Shaping a nanobody against a Leptospira helix-turn-helix protein

The target is a DNA-binding helix-turn-helix protein from Leptospira, possibly just one domain of it. Its site spans a helix near the N-terminus, the loop and helix that follow, and a few more distant residues. All structures and binding effects here are computed by a predictive model, not measured.

Target sequence: MKEKIEKILVKFELTQKALAQRIGVSQGNISDLFKGRTKALSFDAIHRLISEFDINPAWLFDIVGDDLMILSPKKIRDKQKKEVVEEFGILGKINTRPVLKEIVHSLVKMNDLKLEKVRVFIKEILS

Starting nanobody: QVQLVESGGGLVQAGGSLRLSCAASGNIPGYYKMGWYRQTPGSQRELVATIIMSRSAPAGNTNYVDSVKGRFTISGDNAKNTVYLQMSSLKPEDTAVYYCNLKLLDKAIDEIYDYWGQGTQVTVSS

The two are predicted to dock like this:
């Protein structure tokens, strides 16, 4: 958490005091994070951090890299469009093959233990 | 505590290209912002481009003023604490003194420090 807050301070050219004012916490809450006295901000502070600076939550929680730190309406929009097109492409392939469609519907109902048995069986068929 | 050394300015014809560089030395943190600003006589310094420099990740997170988008490219060499501005398709309006900037946060005293280079003249003749 403290590493992400430091990157926000540098990106937006903010002091700890200025950040605290923007997200409605005490400067002590920010200082304690950097001193290692706390590990995270409150959920309310995190929500205001994200909304105030258009922070990508996926970046904040280490899911994506620093190039996606800020939510860009165009970048987010383009990524969502690409994902939707890919998903419809897969659904189209499944829907044109009735046996495959039936198998997929059965697989999504299985727990991971049953899925492992299916994976082993498929491996035997393909060998 | 931080020194900035700029180079690469000069006189160029409209449509031409120049490459500016700025090397930072001294007590450089692991995460900081560098950039280029420009100024004509009688005006305030104008942001041209910024980049985030990092010891642990590639330099990136660039930003540009609209008037230079598609013509100027900022890049960084984190190992040398050096930033570059590649200027292409130069126009007479780009004539200015170009200043390198480094901004860092001192977390201990909660202060932001600005460091500036000496400036380098770029002159674009028509």
């Amino acid at each position: 958490m403290k590493e992400k807050i430091e990157k926000i301070l540098v990106k937006f050219e903010l002091t700890q005091k200025a950040l605290a004012q923007r997200i409605g916490v005490s400067q002590g809450n920010i200082s304690d994070l950097f001193k290692g006295r706390t590990k995270a901000l409150s959920f309310d502070a995190i929500h205001r951090l994200i909304s105030e600076f258009d922070i990508n939550p996926a970046w904040l929680f280490d899911i994506v890299g620093d190039d996606l730190m800020i939510l860009s309406p165009k970048k987010i929009r383009d990524k969502q469009k690409k994902e939707v097109v890919e998903e419809f492409g897969i659904l189209g392939k499944i829907n044109t093959r009735p046996v495959l469609k039936e198998i997929v519907h059965s697989l999504v109902k299985m727990n991971d233990l049953k899925l492992e048995k299916v994976r082993v069986f498929i491996k035997e068929i393909l060998s | 505590q931080v020194q900035l050394v700029e180079s690469g300015g000069g006189l160029v014809q409209a449509g031409g290209s120049l490459r500016l560089s700025c090397a930072a030395s001294g007590n450089i943190p692991g995460y900081y912002k560098m950039g280029w600003y420009r100024q004509t006589p009688g005006s305030q310094r104008e942001l041209v481009a910024t980049i985030i420099m990092s010891r642990s990740a590639p330099a990136g997170n660039t930003n540009y003023v609209d008037s230079v988008k598609g013509r100027f490219t900022i890049s960084g060499d984190n190992a040398k604490n050096t930033v570059y501005l590649q200027m292409s398709s130069l126009k007479p309006e780009d004539t200015a003194v170009y200043y390198c900037n480094l901004k860092l946060l001192d977390k201990a005293i909660d202060e932001i420090y600005d460091y500036w280079g000496q400036g380098t003249q770029v002159t674009v003749s028509s």

Numbering runs sequentially along each chain, not by an antibody scheme. Replacements are always in the binder, and each mutant is compared with the template, the best design so far.

In the starting design, CDR1's Y31 rests on target K7 and V10, and CDR2's A57 grazes target D66. Does Y31V/A57S reduce predicted affinity? No, it raises it, and this mutant becomes the template. V31 adds target E6 to its contacts, and S57 hydrogen-bonds to target K7. Binder S54 and S56 gain bonds to target E3, though binder K33 stops packing against target K11. The smaller valine may let the loops settle closer, but the two replacements share the credit.

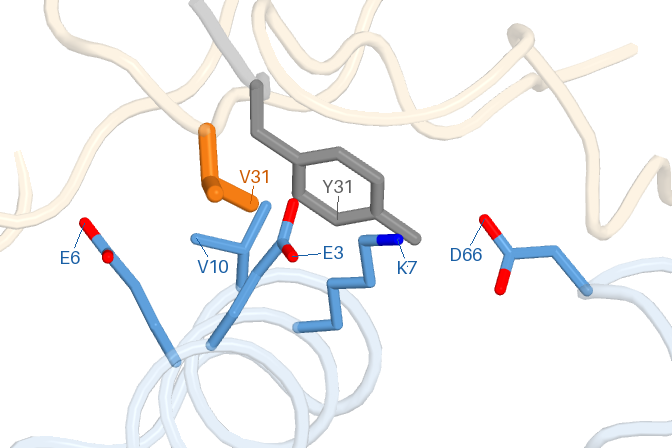
Y31V near target E6, K7 and V10, with the old side chain gray, the new one orange and target residues blue. In every panel, a dashed line is a polar contact in that particular model; the text goes by what most predictions agree on, which may be fewer bonds.

Binder S57 bonds to target K7, and CDR3's L105 lies against target L9. Is S57G/L105S predicted to bind tighter, looser or the same? Looser, so the template stays. G57 has no steady contact, and S105 only brushes target L9, V10 and L14. Losing either the hydroxyl or the hydrophobic cover could explain the decline.

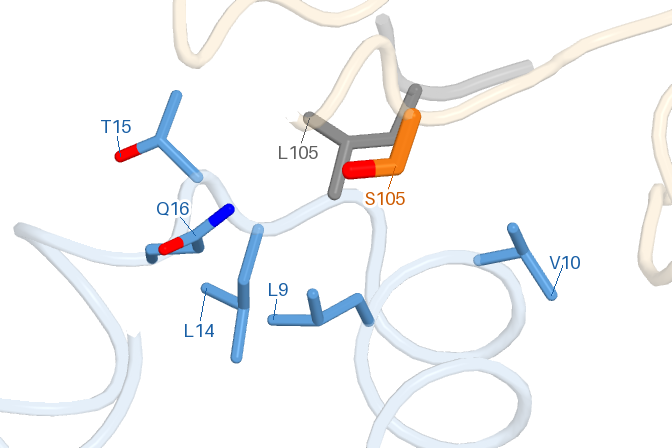
L105S near target L9, V10 and L14.

CDR3's I112 sits on the target loop at E13, L14 and T15. Which way does I112L move modelled binding? Upward, and the replacement is carried forward. Leucine touches the same three residues, so the contacts do not explain the gain. Branching farther from the backbone may simply fit better.

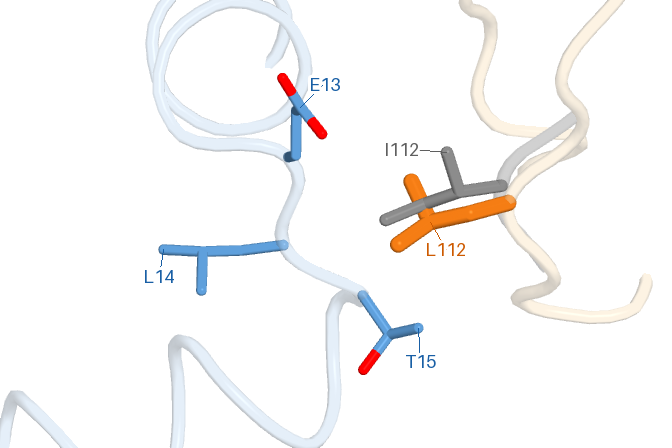
I112L beside target E13, L14 and T15.

Binder V31 touches target E6, K7 and V10, CDR2's I52 meets target K11, and S57 bonds to target K7. Is it true that V31Y/I52Y/S57N costs predicted binding? True, a great deal, and it is set aside. The pose shifts: Y31 loses target E6, Y52 adds target V10, and N57 holds nothing steadily. The bonds to target E3 and the K11 backbone disappear. Two added rings may crowd the helix.

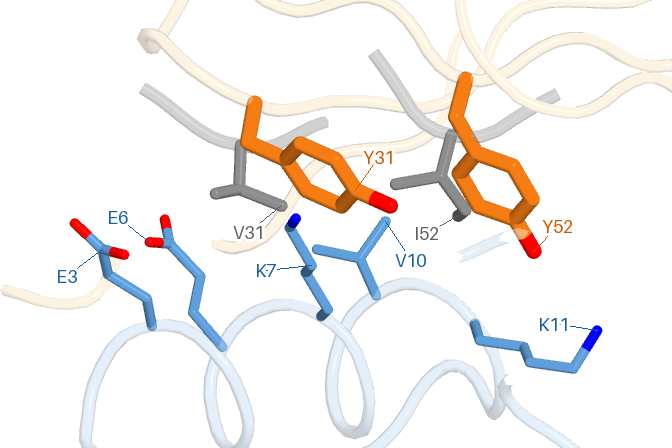
V31Y and I52Y near target K7, V10 and K11.

Binder V31 covers target E6, K7 and V10. Does V31Y alone gain or lose computed affinity? It loses affinity, so valine stays. Tyrosine touches the same residues, and elsewhere binder S57 gains a bond to target D66 and binder K33 packs against target K11 again. However, binder S54 loses its bond to target E3, suggesting that the ring disturbs how CDR2 sits.

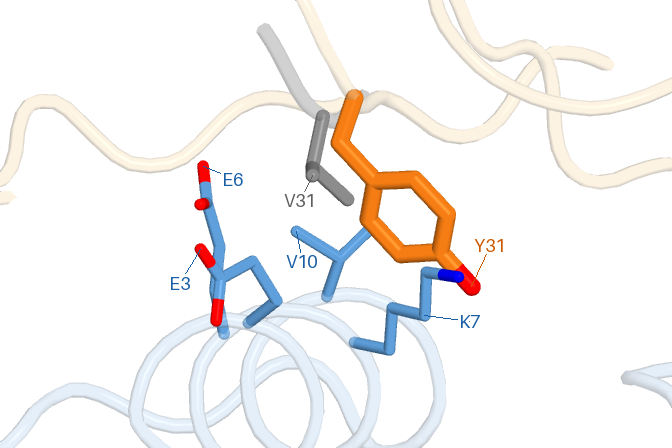
V31Y against target E6, K7 and V10.

CDR2's P58 grazes target D66, and CDR3's K103 lies against target E13. Binder D110 rests on target T15 and Q16, bonding to Q27 and the backbone of Q16 and K17. Does P58A/K103M/D110P reduce expected affinity? Yes, sharply, and it is dropped. The model finds no reliable pose. Proline cannot reproduce aspartate's bonds and methionine lacks lysine's charge, but neither can be singled out.

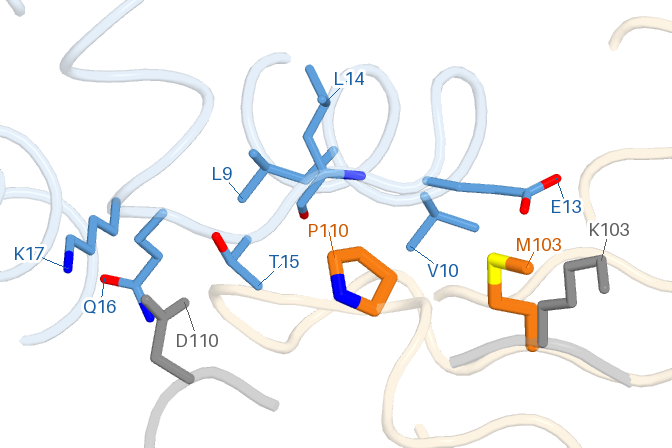
D110P and K103M laid onto the template's pose, near target E13, Q16 and K17.

Binder V31 meets target E6, K7 and V10, I52 meets target K11, and L112 meets target E13 through T15. What is the predicted verdict on V31L/I52V/L112N? Much looser, and the template stands. With no dependable pose, the cause is uncertain. Two hydrophobic contacts change size while a third turns polar, perhaps weakening both parts of the interface.

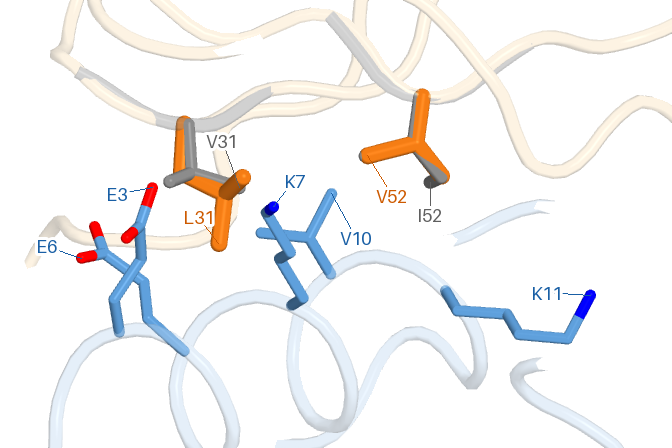
V31L and I52V laid onto the template's pose, near target K7, V10 and K11.

Binder V31 lies on the target helix at E6, K7 and V10, and K103 touches target E13. In which direction does V31I/K103S take computed binding? Steeply downward, so neither replacement is kept. The binder cannot be placed with confidence. Isoleucine may be too large, or serine may leave the glutamate short of a positive neighbor.

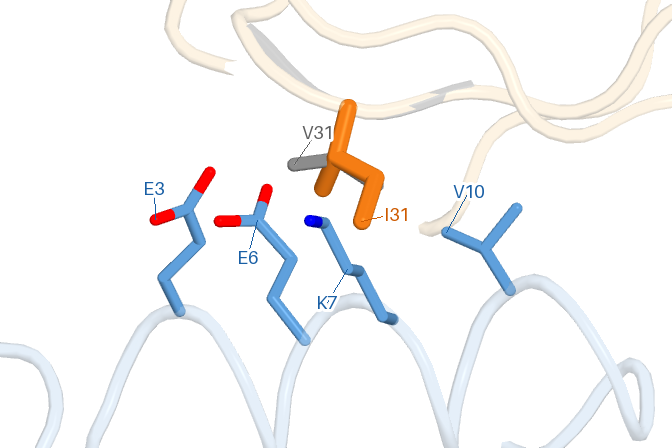
V31I laid onto the template's pose, near target E6, K7 and V10.

CDR2's S54 bonds to target E3, and L112 rests on target E13 through T15. Would S54G/L112I cost the binder predicted binding? Yes, heavily, and it is discarded. I112 keeps the same partners, but G54 has no lasting contact. Binder S56 and S57 lose their bonds to target E3 and K7, and binder K107 stops packing on target E6. Isoleucine already fared worse here, and glycine may add to that by loosening CDR2.

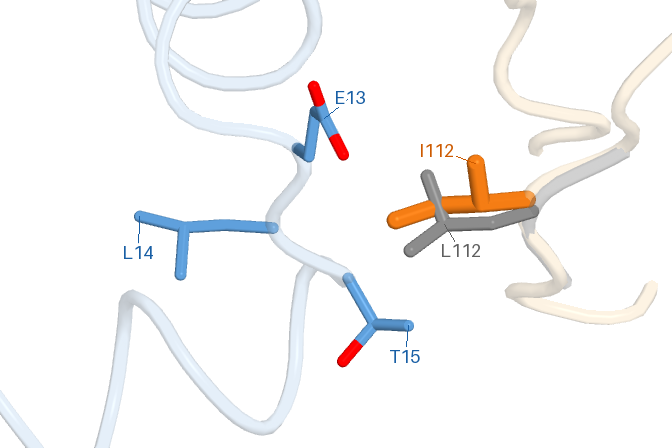
L112I beside target E13, L14 and T15.

CDR1's K33 forms a salt bridge with target E13 and bonds to the target's K11 backbone, while V31 and L112 rest on the target's helix and loop, respectively. Does V31Y/K33R/L112K gain or lose modelled affinity? It loses a lot, leaving the template unchanged. No convincing pose emerges. Tyrosine was already unfavorable, arginine may not match lysine's geometry, and a charge at 112 may spoil the packing.

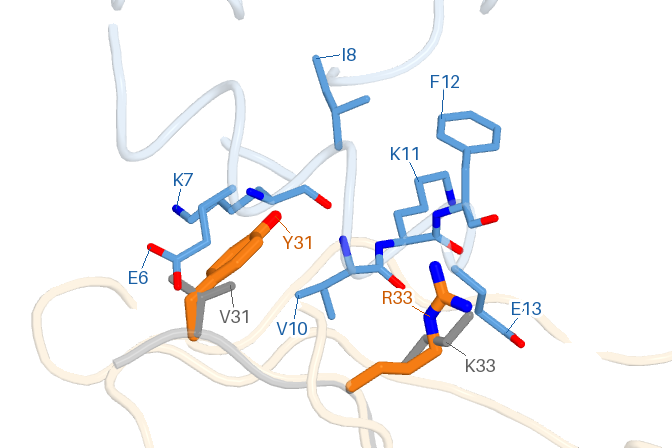
V31Y and K33R laid onto the template's pose, near target V10, K11 and E13.

Binder I52 touches target K11, and S56 bonds to target E3. CDR3's K107 packs on target E6 and F34, forms a salt bridge with E6, and bonds through its backbone to target Q16. Does I52L/S56D/K107L reduce predicted affinity? No, it raises it, making this the template. L52 moves onto target K7 and V10. L107 keeps the packing and backbone bond without the salt bridge, while D56 sits near the like-charged target E3. Better hydrophobic packing may outweigh those electrostatic costs, though no replacement is isolated.

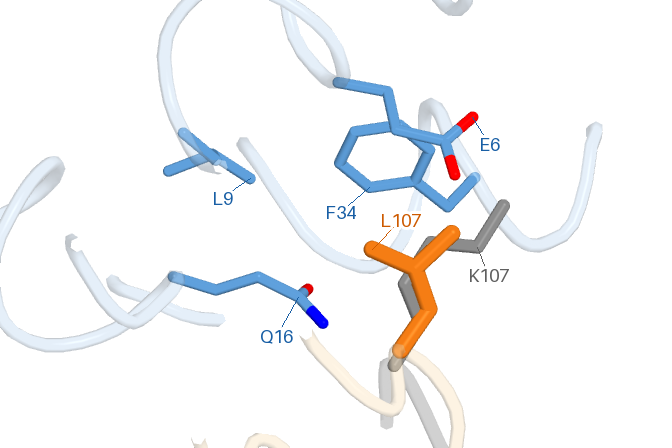
K107L near target E6, Q16 and F34.

Binder K103 and L112 both touch target E13, with L112 also covering target L14 and T15. Is K103H/L112D expected to be tighter, looser or the same? Far looser, and it goes no further. The pose is too uncertain to read. Weakening a positive charge and adding a negative one beside a glutamate is a plausible cause.

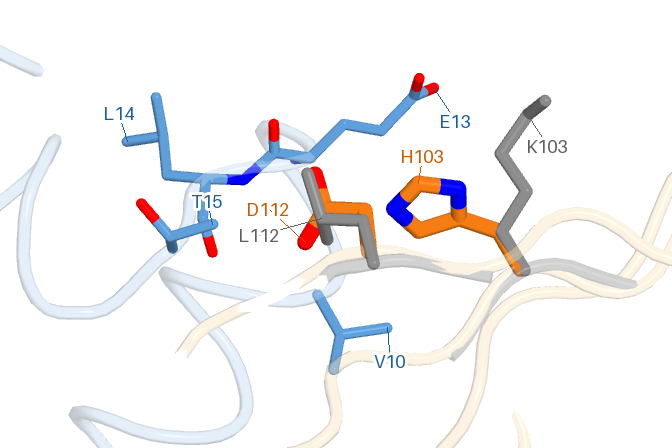
L112D and K103H laid onto the template's pose, near target E13, L14 and T15.

Binder V31 and L52 share target K7 and V10, with V31 also reaching target E6. Which way does V31I/L52F shift predicted binding? Far downward, so both residues stay as they were. No trustworthy pose is found. Enlarging two side chains against the same stretch of helix may overfill the space.

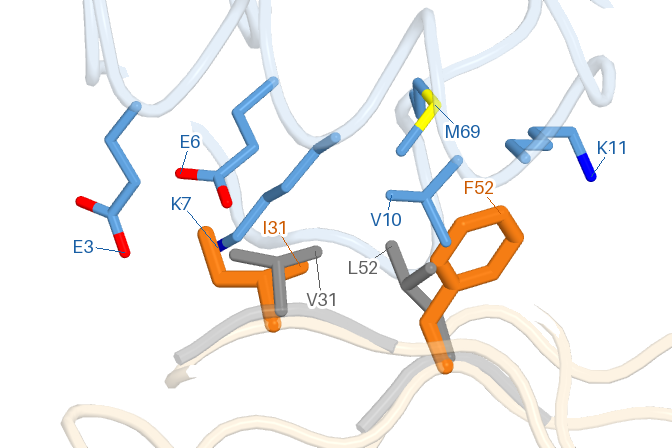
V31I and L52F laid onto the template's pose, near target K7, V10 and K11.

CDR1's Y32 only skims target V10, and CDR3's L104 has no steady target contact. Is it true that Y32R/L104R costs computed binding? False, it gains binding and becomes the template. Neither arginine adds a contact, so the effect is probably indirect. Binder K33 and L52 now pack on target K11, and L52 reaches target M69. Binder D56 leaves target E3, while binder S57 and N61 lose bonds to target K7 and the D66 backbone, respectively.

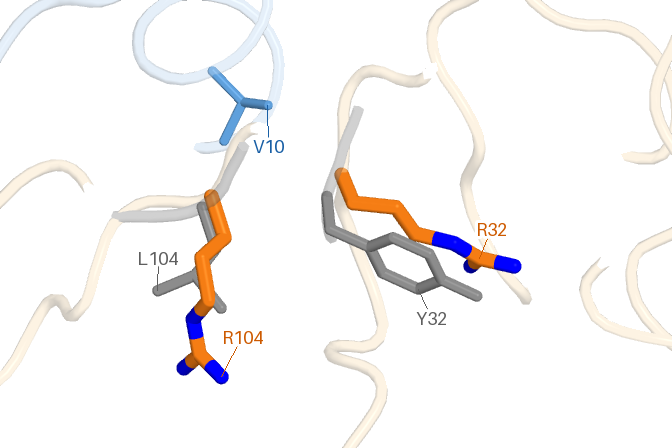
Y32R and L104R, shown with target V10.

Binder S57 rests on target D66, L107 packs on target E6 and F34, and D110 bonds to target Q16, K17 and Q27. Does S57F/L107Y/D110S gain or lose expected affinity? It loses a great deal and is not kept. The model cannot settle on a pose. The rings may be too bulky, and serine probably cannot maintain aspartate's network.

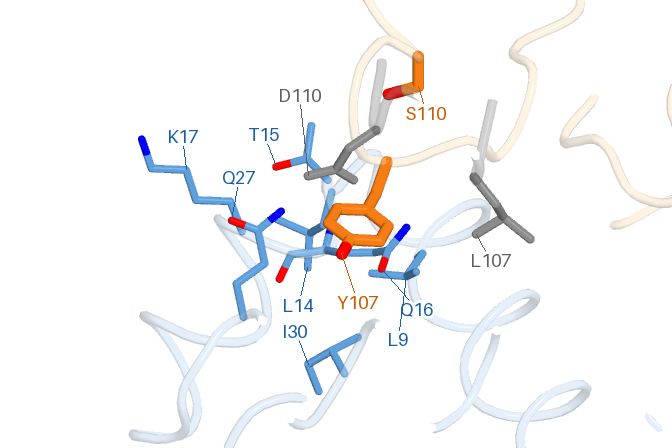
L107Y and D110S laid onto the template's pose, near target Q16, K17 and Q27.

CDR2's A59 lies against target D67. Does A59N reduce predicted affinity? No, it leaves it about as it is, and alanine stays. N59 barely reaches D67, while binder S57 gains a bond to target D66. These small changes may offset each other.

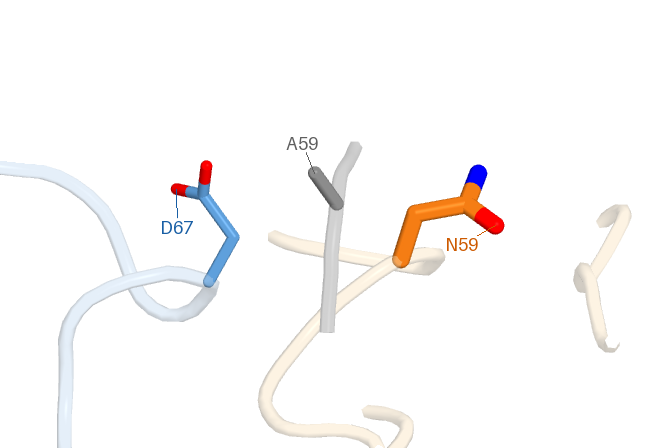
A59N beside target D67.

The best design carries Y31V/Y32R/I52L/S56D/A57S/K107L/I112L together with L104R. It is predicted to bind far better than the start, with a confidently modelled interface.

Final nanobody: QVQLVESGGGLVQAGGSLRLSCAASGNIPGVRKMGWYRQTPGSQRELVATILMSRDSPAGNTNYVDSVKGRFTISGDNAKNTVYLQMSSLKPEDTAVYYCNLKRLDLAIDELYDYWGQGTQVTVSS

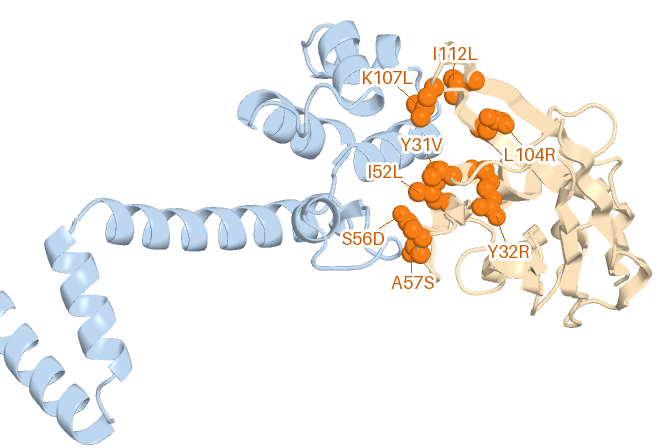
The final complex, with the target pale blue, the binder pale orange and side chains that differ from the start as orange spheres.

What does this target want from a binder? The predictions favor modest hydrophobic side chains: valine at 31 and leucine at 52 on the target helix around K7 and V10, leucine at 105 on target L9, at 107 by target F34, and at 112 on the target's E13 to T15 loop. Only valine over tyrosine at 31 and leucine over isoleucine at 112 are shown by single replacements.

Around that packing, the favored design keeps K33 and K103 beside target E13, framework N61 bonded to target K11, and D110 bonded to target Q27 and the backbone of Q16 and K17. Its D56 pairs with target K7, despite lying near target D66, and the arginines at 32 and 104 seem to help indirectly. The predictions argue against tyrosine at 31 and, with the caution due to combined replacements, against rings at 52, polar or charged residues at 112, and giving up S54, K103 or D110.